The target is an acyl carrier protein from Dactylosporangium.

Target sequence: MSTPTTTEHAVAELLREVTGEDAEWLAGIGPATRLDGDLFLDSIEVAALAGRLTDVFGVDFAGHVAGLELEALLTLSVADVASYVDASGGSA

Starting nanobody, numbered sequentially along the chain: QVQLQESGGGLVQAGDSLRLSCAASGRTISDYVVGWFRQAPGKEREFVAGISARRGLTHYADFVKGRFTISRDNVKNTVYLQMNSLKPEDTAVYYCAAARPFLLDVYSDDWDYWGQGTQVTVSS

Backbone model:
């Protein structure tokens, strides 16, 4: 059983923040949770998440998403977001 | 097919407020992602504010800086843009747009449905 990284945990918390969902919803989120297929985020919610990722980590997630092929976008997971943040040298 | 009609534009003075309306017909507006865009003469159309379909989450372009508020009235099938503390730089044609709740680049103009636009002019 894998333990979420610090960044994965932060991403999940930001997802709870932007959606307004509760702690039970947050507890159901893991690294493999998909933004579209599992959480049913739409484009406004992803844009809000991208803004928060910029605020917290200084990364350009919106630019990253704009460059993804459709299949990668549709299967984008919490771990994928966290990996982008870590690879971009993100720092809180 | 959803049809969108904007209203509420006009000529105002700097510092004034306006509320734009985007009335939807043919479909339930809360089934769509809805956004406001604007286009000043000689500029590209740019995203102003959006509201998510299911959750009604709001998101704003950085230049808004808390001056504008997007909201939705599901009974009236209408989305609003309340614009406060207007500046001459806000002068533009404002467009309402809607898209199916699918991941797209909200900052692009690749939305599925568009209104005709309403002119907002802010004199200094």
């Amino acid at each position: 059983m894998s333990t979420p990284t610090t960044t994965e945990h932060a991403v999940a918390e930001l997802l709870r923040e932007v959606t307004g969902e509760d702690a039970e919803w947050l507890a159901g989120i893991g690294p493999a949770t998909r933004l579209d297929g599992d959480l049913f985020l739409d484009s406004i919610e992803v844009a809000a998440l991208a803004g928060r990722l910029t605020d917290v980590f200084g990364v350009d997630f919106a630019g990253h998403v704009a460059g993804l092929e459709l299949e990668a976008l549709l299967t984008l997971s919490v771990a994928d977001v966290a990996s982008y943040v870590d690879a971009s040298g993100g720092s809180a | 097919q959803v049809q969108l009609q904007e209203s509420g534009g006009g000529l105002v003075q700097a510092g004034d407020s306006l509320r734009l309306s985007c009335a939807a017909s043919g479909r339930t507006i809360s089934d769509y992602v809805v956004g406001w865009f604007r286009q000043a003469p000689g500029k590209e159309r740019e995203f102003v504010a959006g509201i998510s379909a299911r959750r009604g989450l709001t998101h704003y372009a950085d230049f808004v800086k808390g001056r504008f508020t997007i909201s939705r009235d599901n009974v009236k099938n209408t989305v609003y843009l309340q614009m406060n503390s207007l500046k001459p730089e806000d002068t533009a044609v404002y467009y309402c747009a809607a898209a199916r709740p699918f991941l797209l680049d909200v900052y692009s103009d690749d939305w599925d449905y568009w209104g005709q636009g309403t002119q907002v002019t802010v004199s200094s």

All structures and outcomes here were computed rather than measured, so each statement about binding is a prediction from a modeled interface.

The first step put aspartate in place of the nanobody's Val33, in CDR1. Predicted affinity decreased sharply. Valine had rested against the target's Asp42 and Ile44, and the variant could not be placed on the target with confidence. A carboxylate here would probably repel Asp42 and make a poor neighbor for the hydrophobic Ile44.

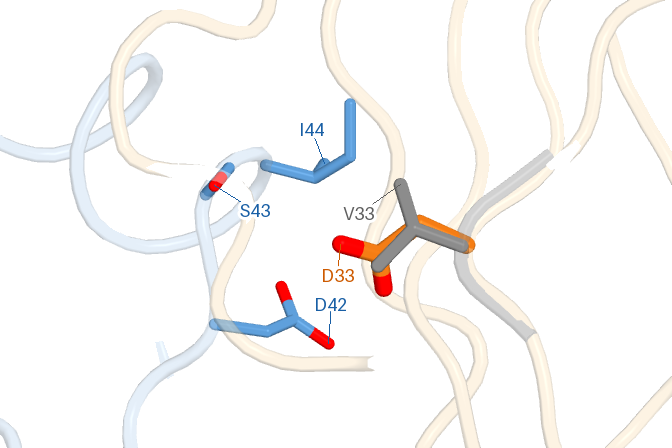
Aspartate (orange) in place of Val33 (gray), laid onto the earlier pose beside target residues Asp42, Ser43 and Ile44 (blue). Each close-up shows one of several predicted models, with close polar atoms joined by dashes; only those that persist from model to model count as bonds in the text.

The next step combined asparagine in place of Arg55, in CDR2, with tyrosine in place of Leu104, in CDR3. Computed binding went down. Arginine had formed salt bridges with the target's Glu21 and Glu45 and a hydrogen bond to the backbone of its Leu39. The shorter, neutral asparagine made only a hydrogen bond to the backbone of target Thr19. Tyr104 grazed the target's Ser43 and Leu73, without the backbone hydrogen bond that leucine had made to Ser43. Losing a positive charge on this acidic surface was a plausible cost, though either edit could have contributed.

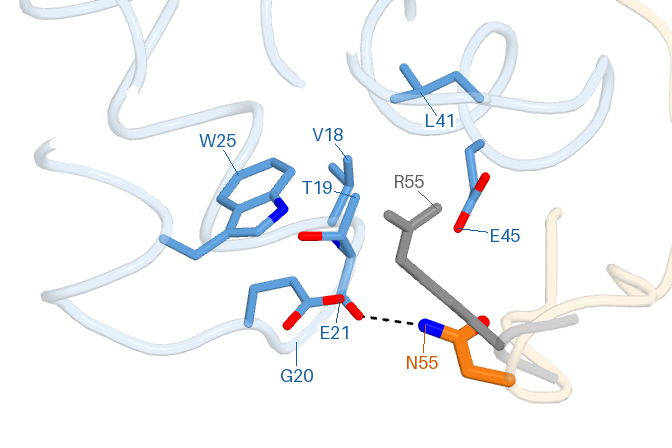
Asparagine in place of Arg55, near target Thr19, Glu21 and Glu45.

Proline in place of Gly50, in CDR2, was then tried with phenylalanine in place of Val106, in CDR3. The variant was predicted to bind more weakly, and its position on the target was uncertain. Glycine had lain at the edge of target Ile44, while valine had packed against both Ser43 and Ile44. Both edits added bulk near the same residue, which may have crowded it.

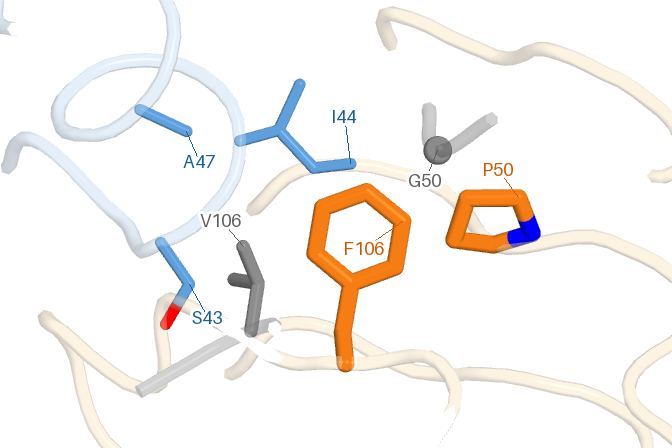
Proline in place of Gly50 and phenylalanine in place of Val106, with target Ser43, Ile44 and Ala47.

Another step paired phenylalanine in place of Arg55 with asparagine in place of Val106. This was predicted to diminish binding greatly, and no reliable complex emerged. Phenylalanine cannot form salt bridges with the target's Glu21 and Glu45, and asparagine offers a polar amide where valine had covered target Ile44. Either mismatch might have mattered.

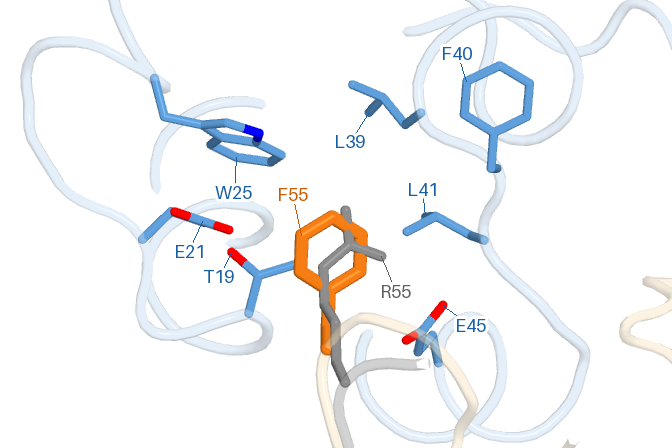
Phenylalanine in place of Arg55, near target Thr19, Glu21, Leu39 and Glu45.

With alanine in place of Gly50 as the only edit, predicted affinity decreased. The new methyl group packed against target Ile44, which glycine had hardly reached, but the nanobody's Ser52 lost its hydrogen bond and packing with target Glu45. Even this small addition seemed to shift CDR2 at the expense of a polar contact.

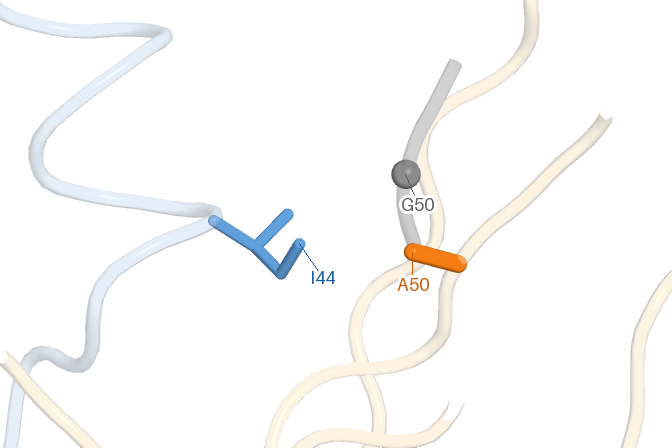
Alanine in place of Gly50, beside target Ile44.

Isoleucine in place of Gly50 came next. Computed binding went down steeply, and the model found no convincing binding arrangement. Since the larger side chain fared worse than alanine, the likely explanation was that target Ile44 needed the space that glycine left open.

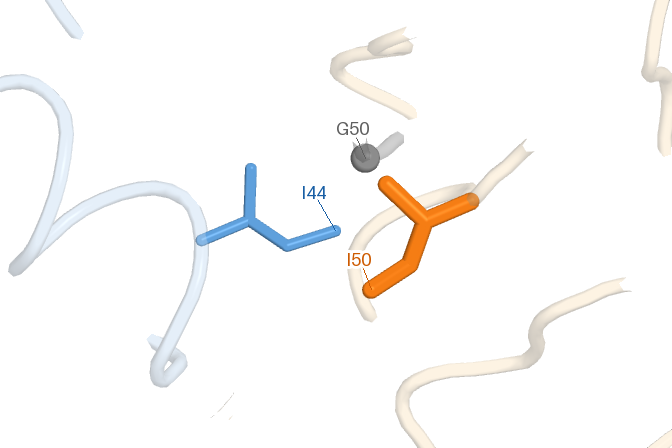
Isoleucine in place of Gly50, beside target Ile44.

The following step placed serine in place of Leu57, in CDR2. The nanobody was predicted to bind more tightly. Leucine had simply leaned on the target's Val18 and Glu45, whereas serine hydrogen bonded to Glu45 and to the backbone of Val18. The nearby Arg55 of the nanobody also gained packing with target Glu21 and a hydrogen bond to the backbone of target Phe40. A small hydroxyl apparently suited these polar groups better than a hydrocarbon did, and the variant became the parent sequence.

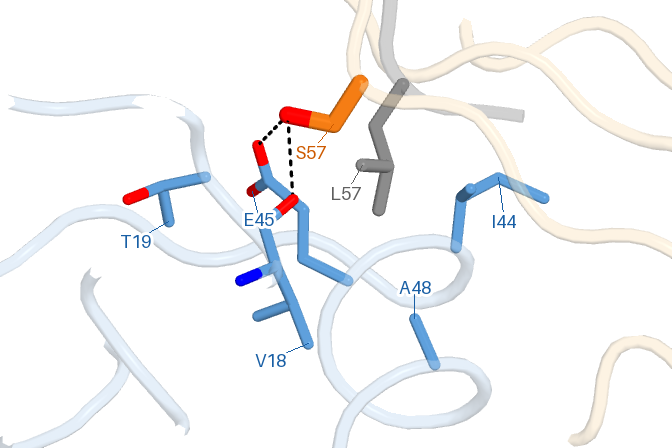
Serine in place of Leu57, with target Val18, Thr19 and Glu45.

On this parent sequence, tyrosine in place of Val33 was predicted to diminish binding severely. Valine's fit against the target's Asp42 and Ile44 gave way to a complex too uncertain to interpret. Together with the aspartate result, this suggested a snug site that accepted neither a negative charge nor a large ring.

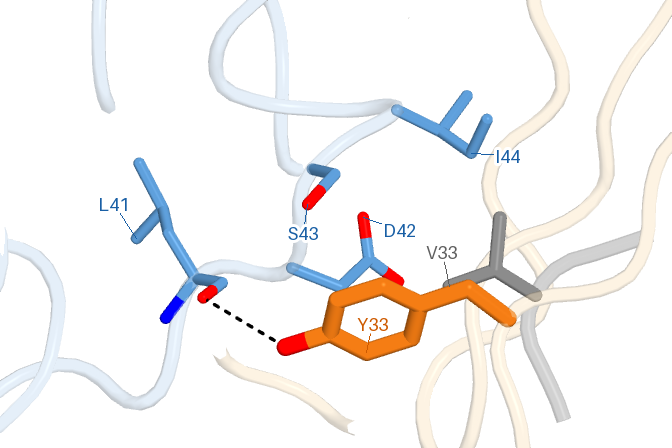
Tyrosine in place of Val33, with target Leu41, Asp42, Ser43 and Ile44.

Phenylalanine in place of Val106 was then tried alone, and predicted affinity decreased by a wide margin. The ring touched the same target residues as valine had, Ser43, Ile44 and Ala47, but the nanobody's Leu103 lost its packing against target Asp42 and Leu73. The extra bulk may have levered that part of CDR3 away from the surface.

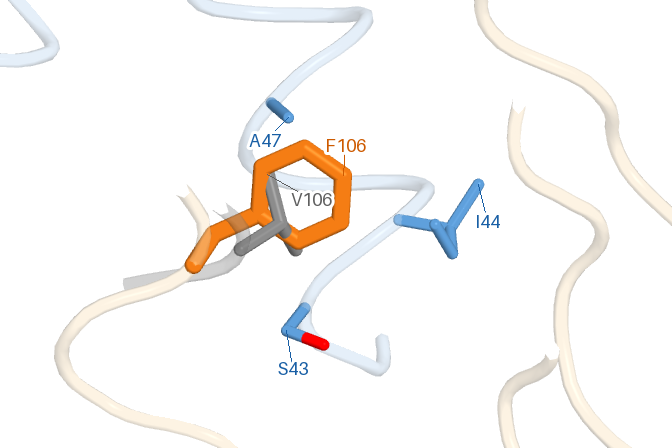
Phenylalanine in place of Val106, against target Ser43, Ile44 and Ala47.

Two neighboring CDR3 edits followed, proline in place of Leu103 and isoleucine in place of Leu104. Computed binding went up substantially. Leu103 had touched the target's Asp42, Val46 and Leu73, and proline kept only Leu73. However, Ile104 made a backbone hydrogen bond to target Ser43, which Leu104 had only skimmed in the parent sequence. The nanobody's Pro101 gained a backbone-to-backbone hydrogen bond with Ser43, and its Phe102 settled against target Asp36 and Asp42, although framework Phe47 lost contact with target Ile44. Proline and the beta-branched isoleucine both restrict the backbone, so they may have held the loop in a shape that fitted around Ser43. Neither could be credited alone, and both were carried into the parent sequence.

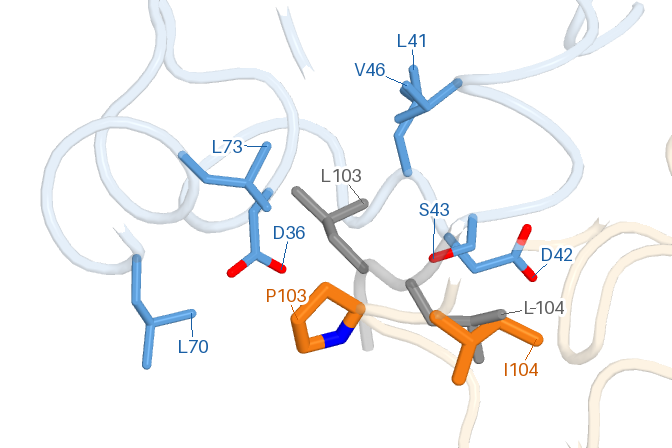
Proline in place of Leu103 and isoleucine in place of Leu104, with target Asp36, Asp42, Ser43, Val46 and Leu73.

Serine in place of Tyr107, also in CDR3, gave a nanobody predicted to bind more weakly. Tyrosine had packed against target Ala47, while serine made no lasting contact. The backbone-to-backbone bond with target Ser43 moved from the nanobody's Pro101 to Phe102, which left target Asp36 and Asp42. The ring therefore seemed to support the loop as well as touch the target.

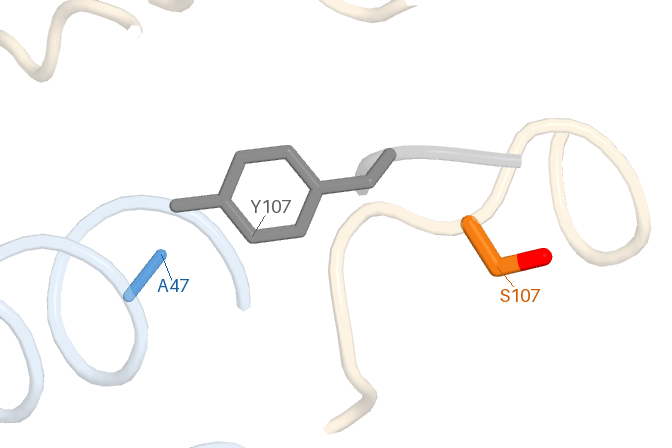
Serine in place of Tyr107, near target Ala47.

With serine in place of Pro103, predicted affinity decreased markedly. Serine made a backbone hydrogen bond to target Ser43 but gave up proline's packing on target Leu73. In CDR2, Ser52 came away from target Ile44 and Ser57 lost its bond to the backbone of target Val18. A flexible, polar residue here probably unsettled the wider interface.

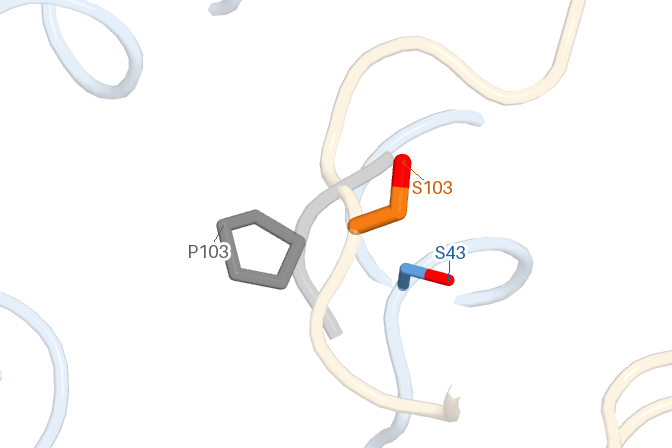
Serine in place of Pro103 near target Ser43, with the earlier nanobody laid onto the new pose.

The next step combined leucine in place of Pro103 with glycine in place of Ile104, and computed binding went down. Leucine spread across the target's Asp36, Leu41, Asp42, Val46 and Leu73, far more than proline had covered. Yet glycine lost isoleucine's backbone bond to target Ser43, and the nanobody's Phe102 again left target Asp36 and Asp42. Broader packing by one residue did not appear to compensate for a looser, rearranged loop.

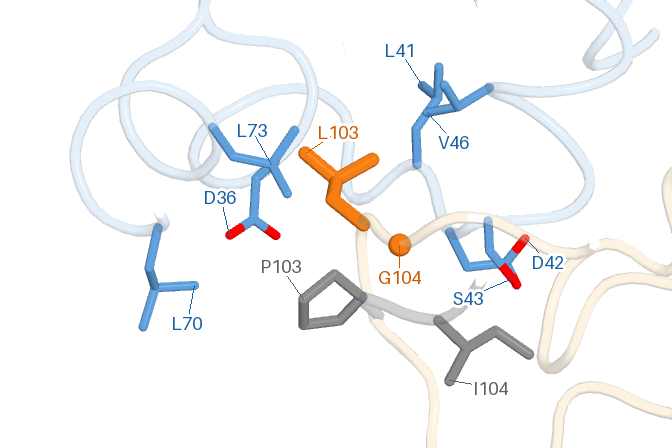
Leucine in place of Pro103 and glycine in place of Ile104, with target Asp36, Leu41, Asp42, Ser43, Val46 and Leu73.

In CDR2, aspartate in place of Ser52 was paired with glutamate in place of Ser57. The variant was predicted to bind much more weakly and had no dependable modeled position. Both serines had hydrogen bonded to target Glu45, so replacing them with carboxylates probably turned attraction into repulsion.

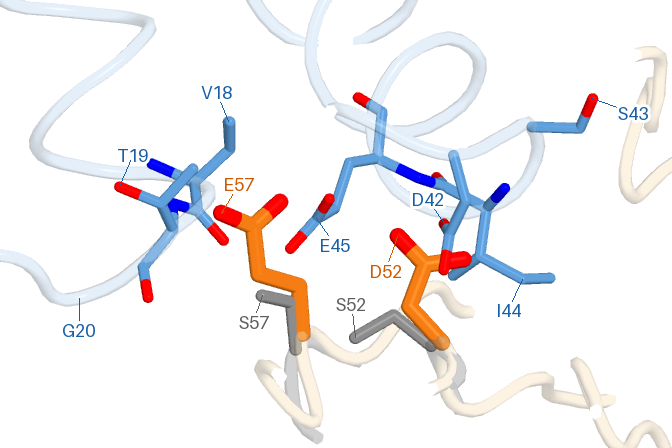
Aspartate in place of Ser52 and glutamate in place of Ser57, laid onto the earlier pose near target Val18, Ile44 and Glu45.

Valine in place of Ser57 was tried together with serine in place of Trp111, in CDR3. Predicted affinity decreased greatly. Valine packed against the target's Val18, Thr19 and Glu45 but had no hydroxyl to keep serine's hydrogen bonds. Tryptophan had lain against target Ile44, which Ser111 did not steadily reach. The variant thus lost both polar and hydrophobic contacts, and their shares in the outcome could not be separated.

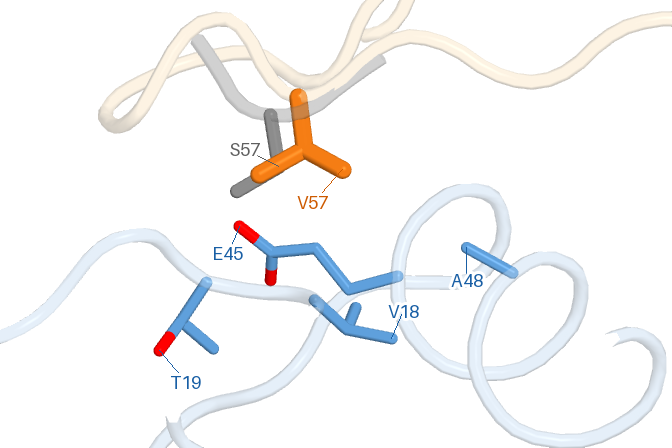
Valine in place of Ser57, with target Val18, Thr19, Glu45 and Ala48.

Methionine in place of Val106, combined with alanine in place of Tyr107, was predicted to diminish binding. Valine had touched the target's Ser43, Ile44 and Ala47, whereas methionine kept Ala47 and reached Val46 instead of the other two. Alanine lost tyrosine's contact with Ala47, and the nanobody's Pro101 lost its backbone-to-backbone bond with Ser43. CDR3 appeared to shift, as it had when Tyr107 alone was shortened.

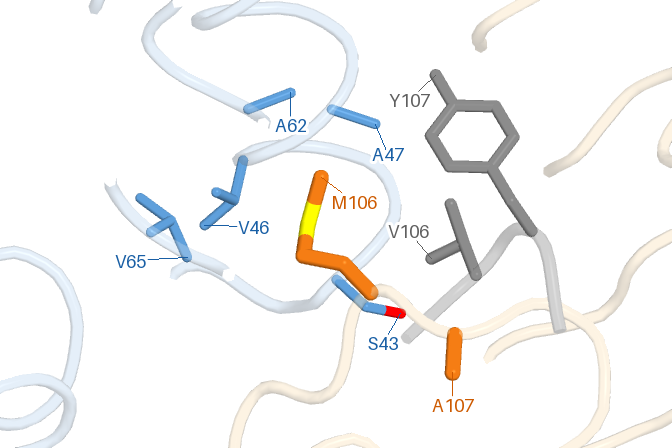
Methionine in place of Val106 and alanine in place of Tyr107 near target Ser43, Val46 and Ala47, with the earlier nanobody laid onto the new pose.

With tyrosine in place of Ile104, computed binding went down. Tyrosine only brushed target Ser43, and isoleucine's backbone hydrogen bond to it was gone. The nanobody's Phe102 also lost contact with Ser43, as did its Tyr107 with target Ala47. Because the missing bond came from the backbone, the side chain here probably acted by shaping the loop.

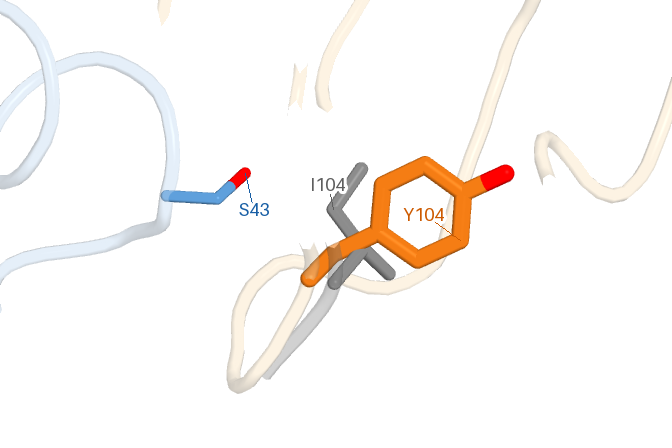
Tyrosine in place of Ile104, beside target Ser43.

The best design overall carried serine in place of Leu57, proline in place of Leu103 and isoleucine in place of Leu104. It was predicted to bind much more tightly than the starting nanobody, with a confidently modeled interface.

Final sequence: QVQLQESGGGLVQAGDSLRLSCAASGRTISDYVVGWFRQAPGKEREFVAGISARRGSTHYADFVKGRFTISRDNVKNTVYLQMNSLKPEDTAVYYCAAARPFPIDVYSDDWDYWGQGTQVTVSS

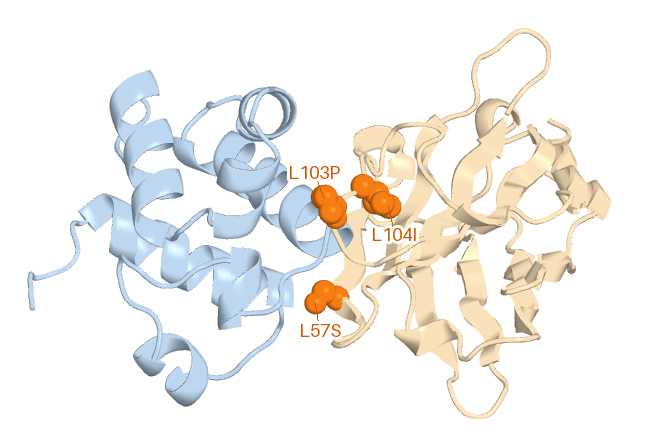
The final complex, with the target in pale blue, the nanobody in pale orange and the side chains that differ from the start as orange spheres.

For this target, the predictions favored a binder that surrounded the stretch from Asp42 to Glu45 with a different chemistry for each part. The target's acidic Glu21 and Glu45 were best met by a long, positively charged Arg55, with small hydroxyls at binder positions 52 and 57 also bonding to Glu45. Target Ile44 suited the compact, hydrophobic Val33 and Val106, with Trp111 alongside and Gly50 leaving room. Target Ser43 was held by backbone hydrogen bonds from a CDR3 containing Pro103 and Ile104, while the aromatic Phe102 reached target Leu73 and Leu74 and Tyr107 covered target Ala47. The predictions disfavored negative charges facing Asp42 or Glu45, added bulk at binder positions 33, 50 and 106, and edits that loosened or reshaped CDR3, even when the new side chain touched more of the target.